User: How can a nanobody grip a largely helical surface where hydrophobic side chains sit among acidic ones?

Expert: It has to cover the nonpolar patches while leaving the carboxylates either in water or paired with a partner. That is the problem at this site on an HTH arsR-type domain-containing protein from Gemmatimonadota. All structures and binding changes here are computed predictions, not observations.

User: The target sequence is: MVSSVRPISKREPTAALLAMVAGRFRALAEPARLGILHELEAGPLTVTELVQRTGLGQGNLSKHLQQLHATGFVSRTRKGLFVYYGLADDNVLALCEIMCGRLEHDIAAARATVSTPRDE

The starting nanobody, our first template, is: QVQLQESGGGLVQAGGSLRLSCAASGRTKGLGSMGWFRQAPGKEREFVATIRRIVGITYYTDSVKGRFTISRDNAKNTVYLQMNSLKPDDTAVYYCAARRGVFSVLLSESEADYWGQGTQVTVSS

Here is the predicted structure of the unmutated complex.
């Protein structure tokens, strides 16, 4: 058996892996769900607290939480009579930080162009 | 409620270096960005540099690129500004600023949620 080095151009991700990755990005492709993640940055909240902070209707909020929970971005924990939602880990915030950081560079560049008008 | 405390300012000759520190205390878990602004006499407070909490993405105003480095020690909730090759034009009160949340930017005075008291940096010729 000869050990071989695989050609880089011949390695393909599986369709199943691509579908799972795409599903996770789809869960983030909704401003309401990003708003929920924003409110969870400082720690877990109940559904009632999330309604108050996001301004979403409870049914709409519950649908979004279910989608975030199904893709592993939030955790759901019972403490006594209340159910708490929290970030499952910091990975979702790291993804958002990368995107917001790039947008920050774009915003800064656009602001510099506007604040230094050219003579026409 | 977040408290920001700057330190490390002082008087230095042109070409010299200073390192500013900003310690954050209180409810710091929700902070997404920290950074530095400065205000020279008779001027508006202007953006200098910012750093993100988790992956550490940085951004600098053009006039300090290559001379200033912002960094963060998350264990200490402390942000640093290493200022090298200082020029008299860098003379200002330097303010630490912080912004809540990841879904935001910290590029202007109006975007900051918390401010420190400021520390004076004076660069003599």
């Amino acid at each position: 058996m000869v050990s071989s080095v695989r050609p880089i151009s011949k390695r393909e991700p599986t369709a199943a892996l691509l579908a799972m990755v795409a599903g996770r990005f789809r869960a983030l492709a909704e401003p309401a769900r990003l708003g929920i993640l924003h409110e969870l940055e400082a720690g877990p909240l109940t559904v009632t607290e999330l309604v108050q902070r996001t301004g979403l209707g409870q049914g709409n909020l519950s649908k979004h939480l279910q989608q975030l929970h199904a893709t592993g971005f939030v955790s759901r924990t019972r403490k006594g009579l209340f159910v708490y939602y929290g970030l499952a880990d910091d990975n979702v915030l790291a993804l958002c930080e990368i995107m917001c950081g790039r947008l920050e560079h774009d915003i800064a560049a656009a602001r510099a162009t506007v604040s230094t008008p050219r003579d026409e | 409620q977040v408290q920001l405390q700057e330190s490390g300012g002082g008087l230095v000759q042109a070409g010299g270096s200073l390192r500013l520190s900003c310690a954050a205390s209180g409810r710091t878990k929700g902070l997404g960005s920290m950074g530095w602004f400065r205000q020279a006499p008779g001027k508006e407070r202007e953006f200098v540099a910012t750093i993100r909490r988790i992956v550490g993405i940085t951004y600098y105003t053009d006039s300090v690129k290559g001379r200033f480095t912002i960094s963060r020690d998350n264990a200490k909730n402390t942000v640093y500004l290493q200022m090298n090759s200082l020029k008299p034009d860098d003379t200002a009160v330097y303010y630490c600023a912080a912004r809540r949340g990841v879904f935001s930017v910290l590029l202007s005075e109006s975007e900051a949620d918390y401010w420190g008291q400021g520390t004076q940096v004076t660069v003599s010729s």

Numbering runs sequentially along each chain, without an antibody scheme. By your best estimate, do G30R and S104I together strengthen, weaken or preserve binding?

Expert: They weaken it, by this estimate, so the template stays. In CDR1, G30 grazes target E41 and A42, while arginine rests on A42 but nears the target's positive R53. In CDR3, position 104 loses its faint touch on target C100. Charge repulsion is plausible, though neither substitution is isolated.

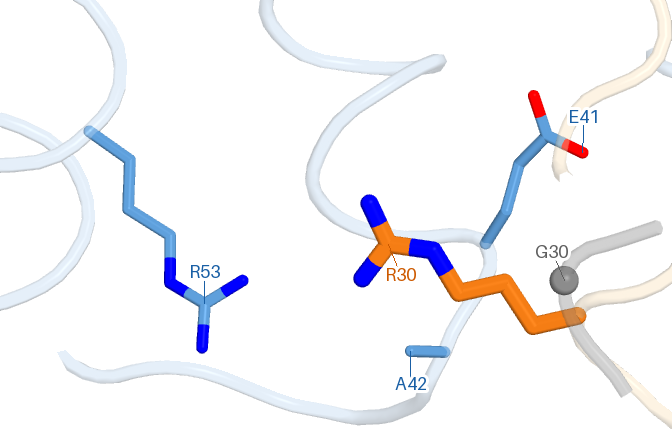
G30R near target E41, A42 and R53, with the old side chain gray, the new one orange and target residues blue. These views use one predicted model apiece and draw its polar contacts as dashes; the text goes by what most predictions agree on, which may be fewer bonds.

User: How would binding shift with G32T and L106F?

Expert: It would probably not shift, and neither is kept. T32 adds only a marginal approach to target E41 alongside E97. Position 106 hydrogen-bonds to target E104 through its backbone, which either residue can supply. Binder R53 loses its backbone bond to target E97.

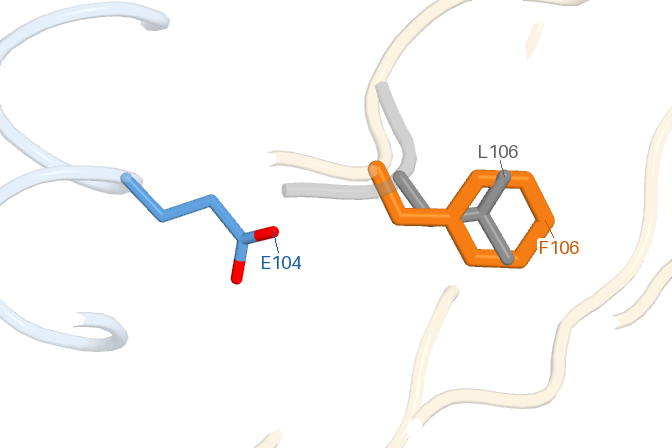
L106F beside target E104.

User: Does the binder attach better after L107Y?

Expert: No, it is predicted to attach less well. L107 lies against target E104, I107 and A108, whereas tyrosine only skims E104. The salt bridge from binder E111 to target R111 also goes. The larger, more polar ring may fit this patch poorly.

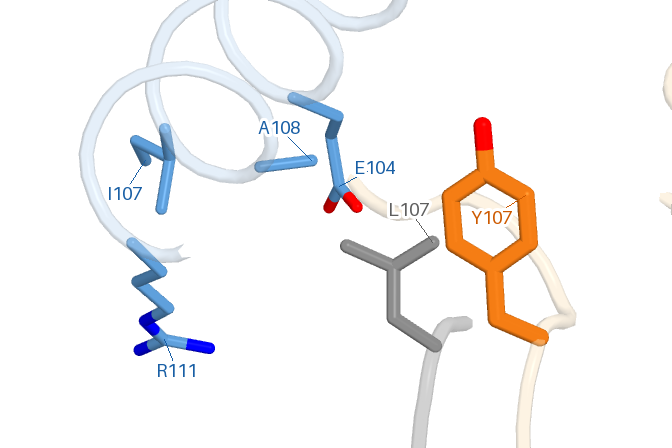
L107Y with target E104, I107, A108 and R111.

User: Does L107F make it a weaker binder?

Expert: Yes, weaker in the prediction. Phenylalanine keeps target E104 and A108 but loses I107, and binder R52 and V102 shed some packing. Since this ring has no hydroxyl, shape seems a likelier problem than polarity alone.

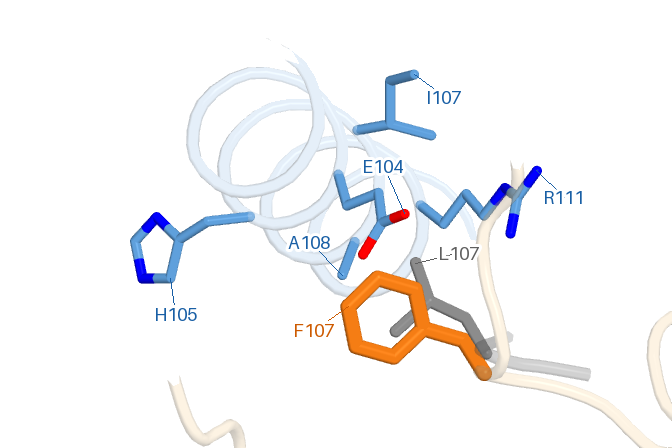
L107F with target E104, H105, I107, A108 and R111.

User: I'm deciding whether to order the L107I variant. Does it bind better or worse than the template?

Expert: Far worse; predicted binding drops sharply, and L107 stays. No reliable pose emerges to show what replaces leucine's contacts with target E104, I107 and A108. Isoleucine is similarly hydrophobic but branches nearer the backbone, which this loop may not accommodate.

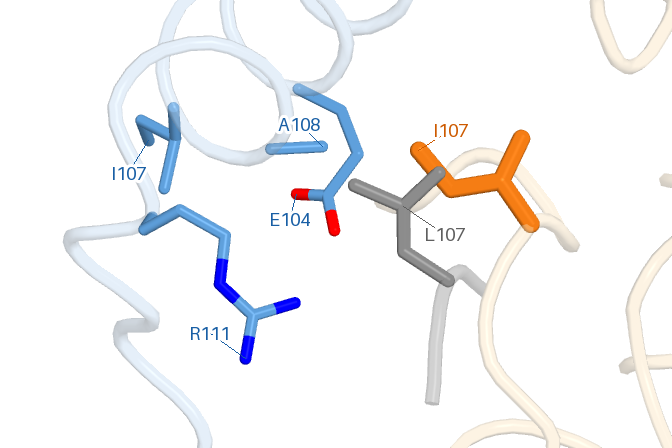
L107I with target E104, I107, A108 and R111.

User: What consequence do K29L and I57N have?

Expert: Modelled binding becomes much weaker. In the template, K29 meets target A42, and I57 in CDR2 covers target I98 and G101. The variant cannot be placed with confidence. A polar amide may be a poor cover for I98, but either substitution could be responsible.

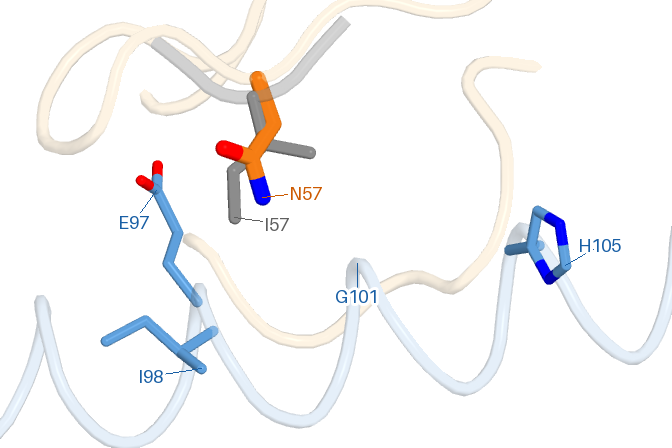
I57N with target E97, I98, G101 and H105.

User: What is your estimate for T58A?

Expert: It preserves binding, by this estimate, and is not adopted. The backbone hydrogen bond from T58 to target H105 disappears, as does binder R52's contact with target G101. Both appear dispensable here.

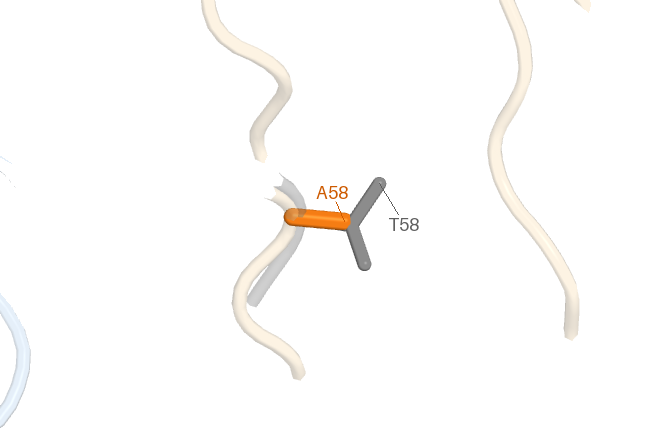
T58A, with no target residue near enough to draw.

User: How would binding shift with F103Y and S104G?

Expert: It would likely weaken greatly, so the pair is dropped. F103 nestles among target L34, L37, H38 and C96, while S104 just brushes C100. The variant has no trustworthy pose. Burying a hydroxyl in that mostly nonpolar pocket could be costly, though the pair leaves the cause open.

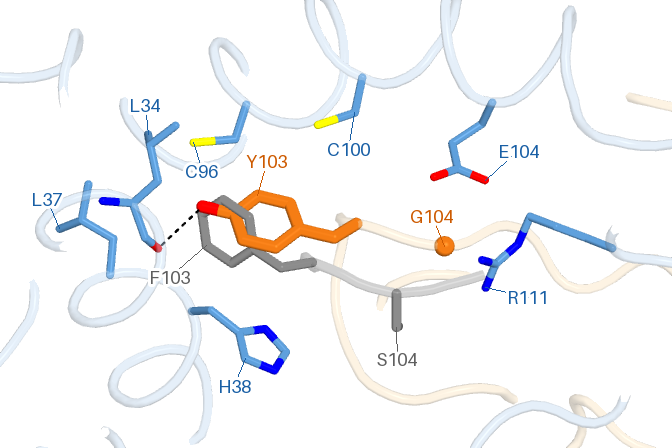
F103Y and S104G with target L34, L37, H38, C96 and C100.

User: Does it attach better after V102G?

Expert: No, far less well in the prediction. V102 packs against target E41, L93, C96 and E97, and its backbone bonds to E41. With glycine, the binding geometry is uncertain. Removing the side chain probably sacrifices that packing and loosens CDR3.

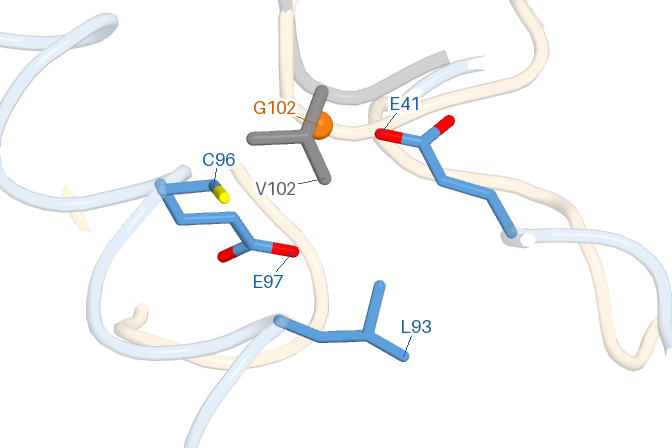
V102G with target E41, L93, C96 and E97.

User: Do I54Y and V55T make it a weaker binder?

Expert: Not weaker; predicted to be stronger, in fact, and this variant becomes the template. Y54 keeps isoleucine's contacts with target L93, A94 and E97 and also reaches D90. T55 retains valine's packing on target A94, E97 and I98 and adds a hydrogen bond to E97, which both backbones still bind.

Threonine offers valine's shape with a hydroxyl, which may suit a carboxylate bordered by hydrophobic residues, but the credit cannot be divided. Elsewhere, binder F103 gains target C100, while binder R52 loses C100, G101 and its salt bridge to E104.

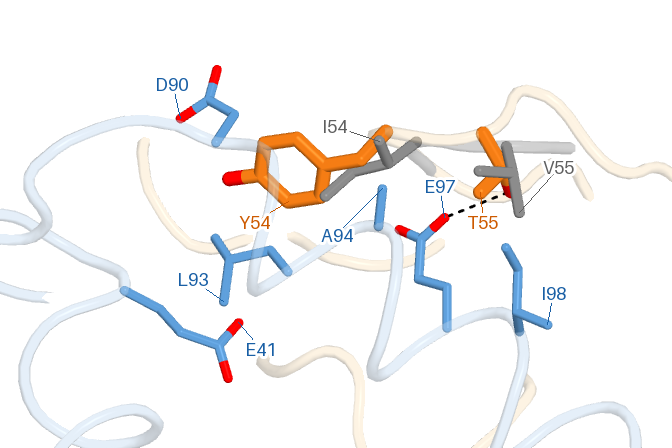
I54Y and V55T with target D90, L93, A94, E97 and I98.

User: Is V102I better or worse than this template?

Expert: Far worse; expected binding drops steeply. Valine fits against target E41, L93 and E97, but isoleucine yields no dependable pose. Taken with glycine, this suggests a space closely matched to valine's size.

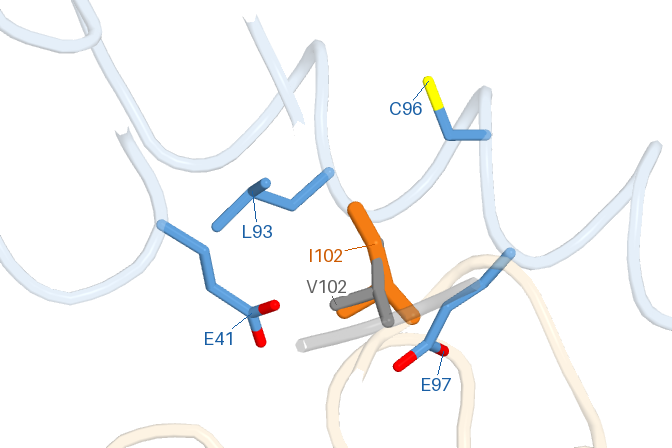
V102I with target E41, L93, C96 and E97.

User: What does F103W do to binding?

Expert: Computed binding becomes weaker, so F103 stays. Tryptophan keeps the contacts with target L34, H38, C96 and C100 and adds hydrogen bonds to H38 and E41. The contacts do not explain the decline; extra bonds need not mean a better fit.

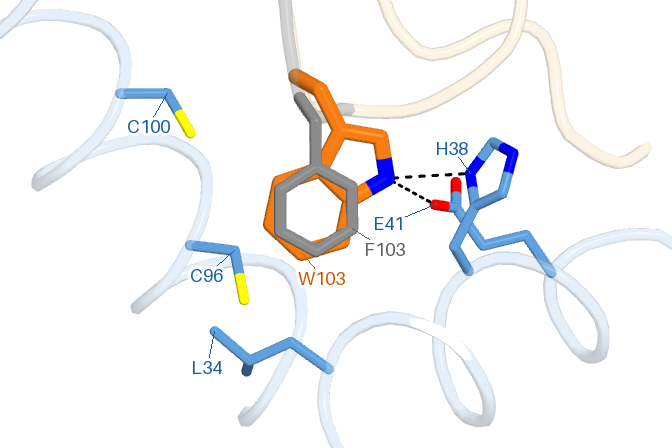
F103W with target L34, H38, E41, C96 and C100.

User: Would you estimate that Y54P strengthens, weakens or preserves binding?

Expert: It weakens it greatly, by this estimate. Proline still touches target E97 but gives up D90, L93 and A94, and the pose shifts. Binder positions 53 and 54 both lose their backbone bonds to E97. Proline lacks an amide hydrogen and restricts the backbone, which probably disrupts this grip.

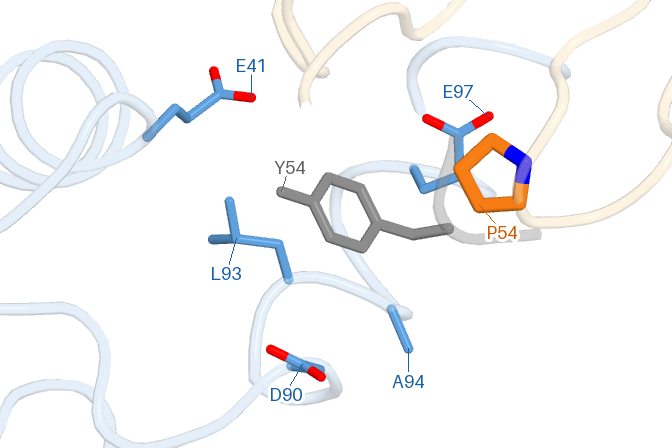
Y54P with target E41, D90, L93, A94 and E97.

User: How would binding shift with S104G alone?

Expert: It would probably strengthen, and G104 joins the template. Serine has no lasting target contact here, while glycine lightly touches target E104, and binder R52 regains its salt bridge to that residue. Glycine may let CDR3 settle more comfortably. This points to F103Y as the trouble in the earlier pair, although the template differs.

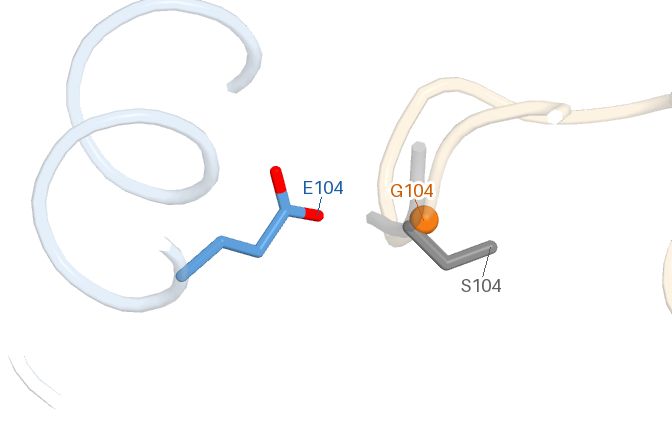
S104G beside target E104.

User: Does it attach better after R52G, Y54L and V105M?

Expert: No, it is expected to attach less well, and none is kept. G52 loses arginine's salt bridge to target E104 and most of its contact with E97. L54 holds target D90, L93 and A94 and the backbone bond to E97, but stops packing there. M105 rests on target G101 and E104, where valine only grazes E104. The losses around the glutamates may outweigh that gain, but no substitution is isolated.

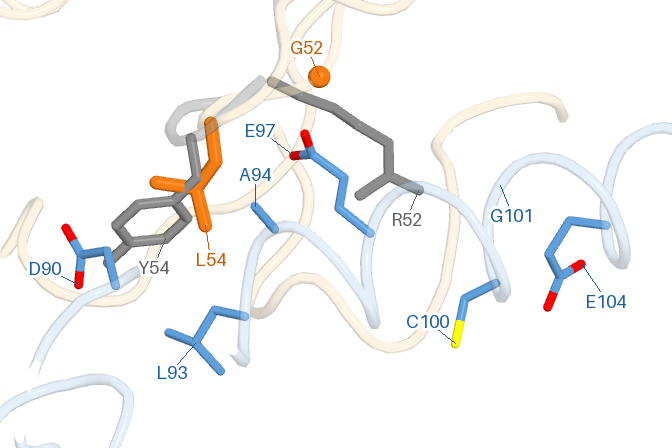
Y54L and R52G with target D90, L93, A94, E97 and E104.

User: Do L31I, V105L and E109P make it a weaker binder?

Expert: Not weaker; stronger in the prediction, so all three enter the template. Positions 31 and 109 have no steady target contact before or after. L105 extends valine's light touch on target E104 to G101 and R102. Binder R99 takes over the E104 salt bridge from R52, which now bonds to the backbone of target G101, and binder Y59 meets target R102. The benefit may come indirectly through loop shape, and cannot be assigned to one substitution.

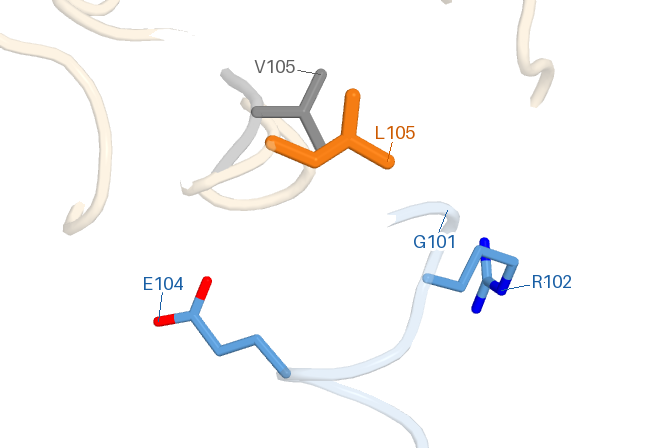
V105L with target G101, R102 and E104.

User: Is a variant with R53L and L105F better or worse?

Expert: Far worse; predicted binding drops heavily. L53 keeps the backbone bond to target E97, and F105 trades leucine's light contacts for packing on target L103, E104 and I107. Binder R52 regains its E104 salt bridge but loses its bond to G101, while binder T55 and Y59 leave target I98 and R102, respectively. The ring may displace its neighbours, or the lost positive charge may matter near this acidic surface.

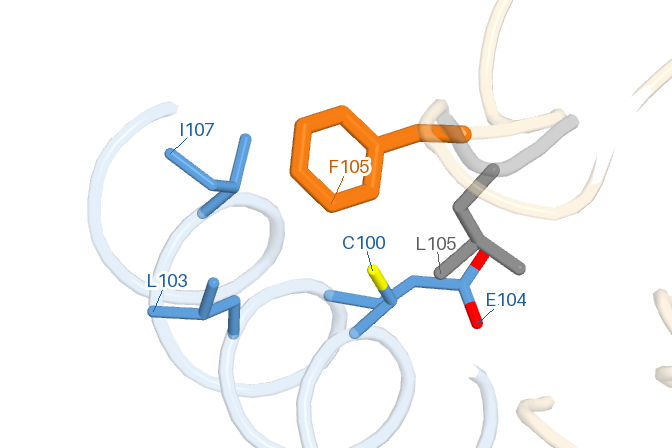
L105F with target C100, L103, E104 and I107, the old binder laid onto the new pose.

User: Which design is best overall?

Expert: The one carrying L31I, I54Y, V55T, S104G, V105L and E109P. It is predicted to bind far better than the start, with a confidently modelled interface.

Its sequence is: QVQLQESGGGLVQAGGSLRLSCAASGRTKGIGSMGWFRQAPGKEREFVATIRRYTGITYYTDSVKGRFTISRDNAKNTVYLQMNSLKPDDTAVYYCAARRGVFGLLLSPSEADYWGQGTQVTVSS

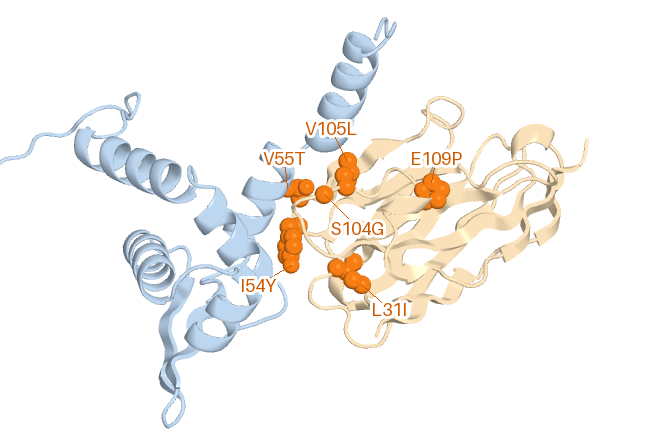
The final complex, with the target pale blue, the binder pale orange and side chains that differ from the start as orange spheres.

User: What does this target want from a binder?

Expert: The predictions favor a CDR2 whose backbone at positions 53 to 55 hydrogen-bonds to target E97, with Y54 and T55 together supplying broad packing and a further bond. In CDR3 they favor compact valine at 102, phenylalanine at 103 against target L34, H38 and C96, glycine at 104, and leucine at 107, which ends up on target H105. Arginines at 52 and 99 accompany target E97 and E104 in the best design.

They disfavor proline at 54, shrinking or enlarging V102, tryptophan and probably tyrosine at 103, and aromatic residues or isoleucine at 107. At these positions, matching the shape appears to matter more than adding bulk or contacts.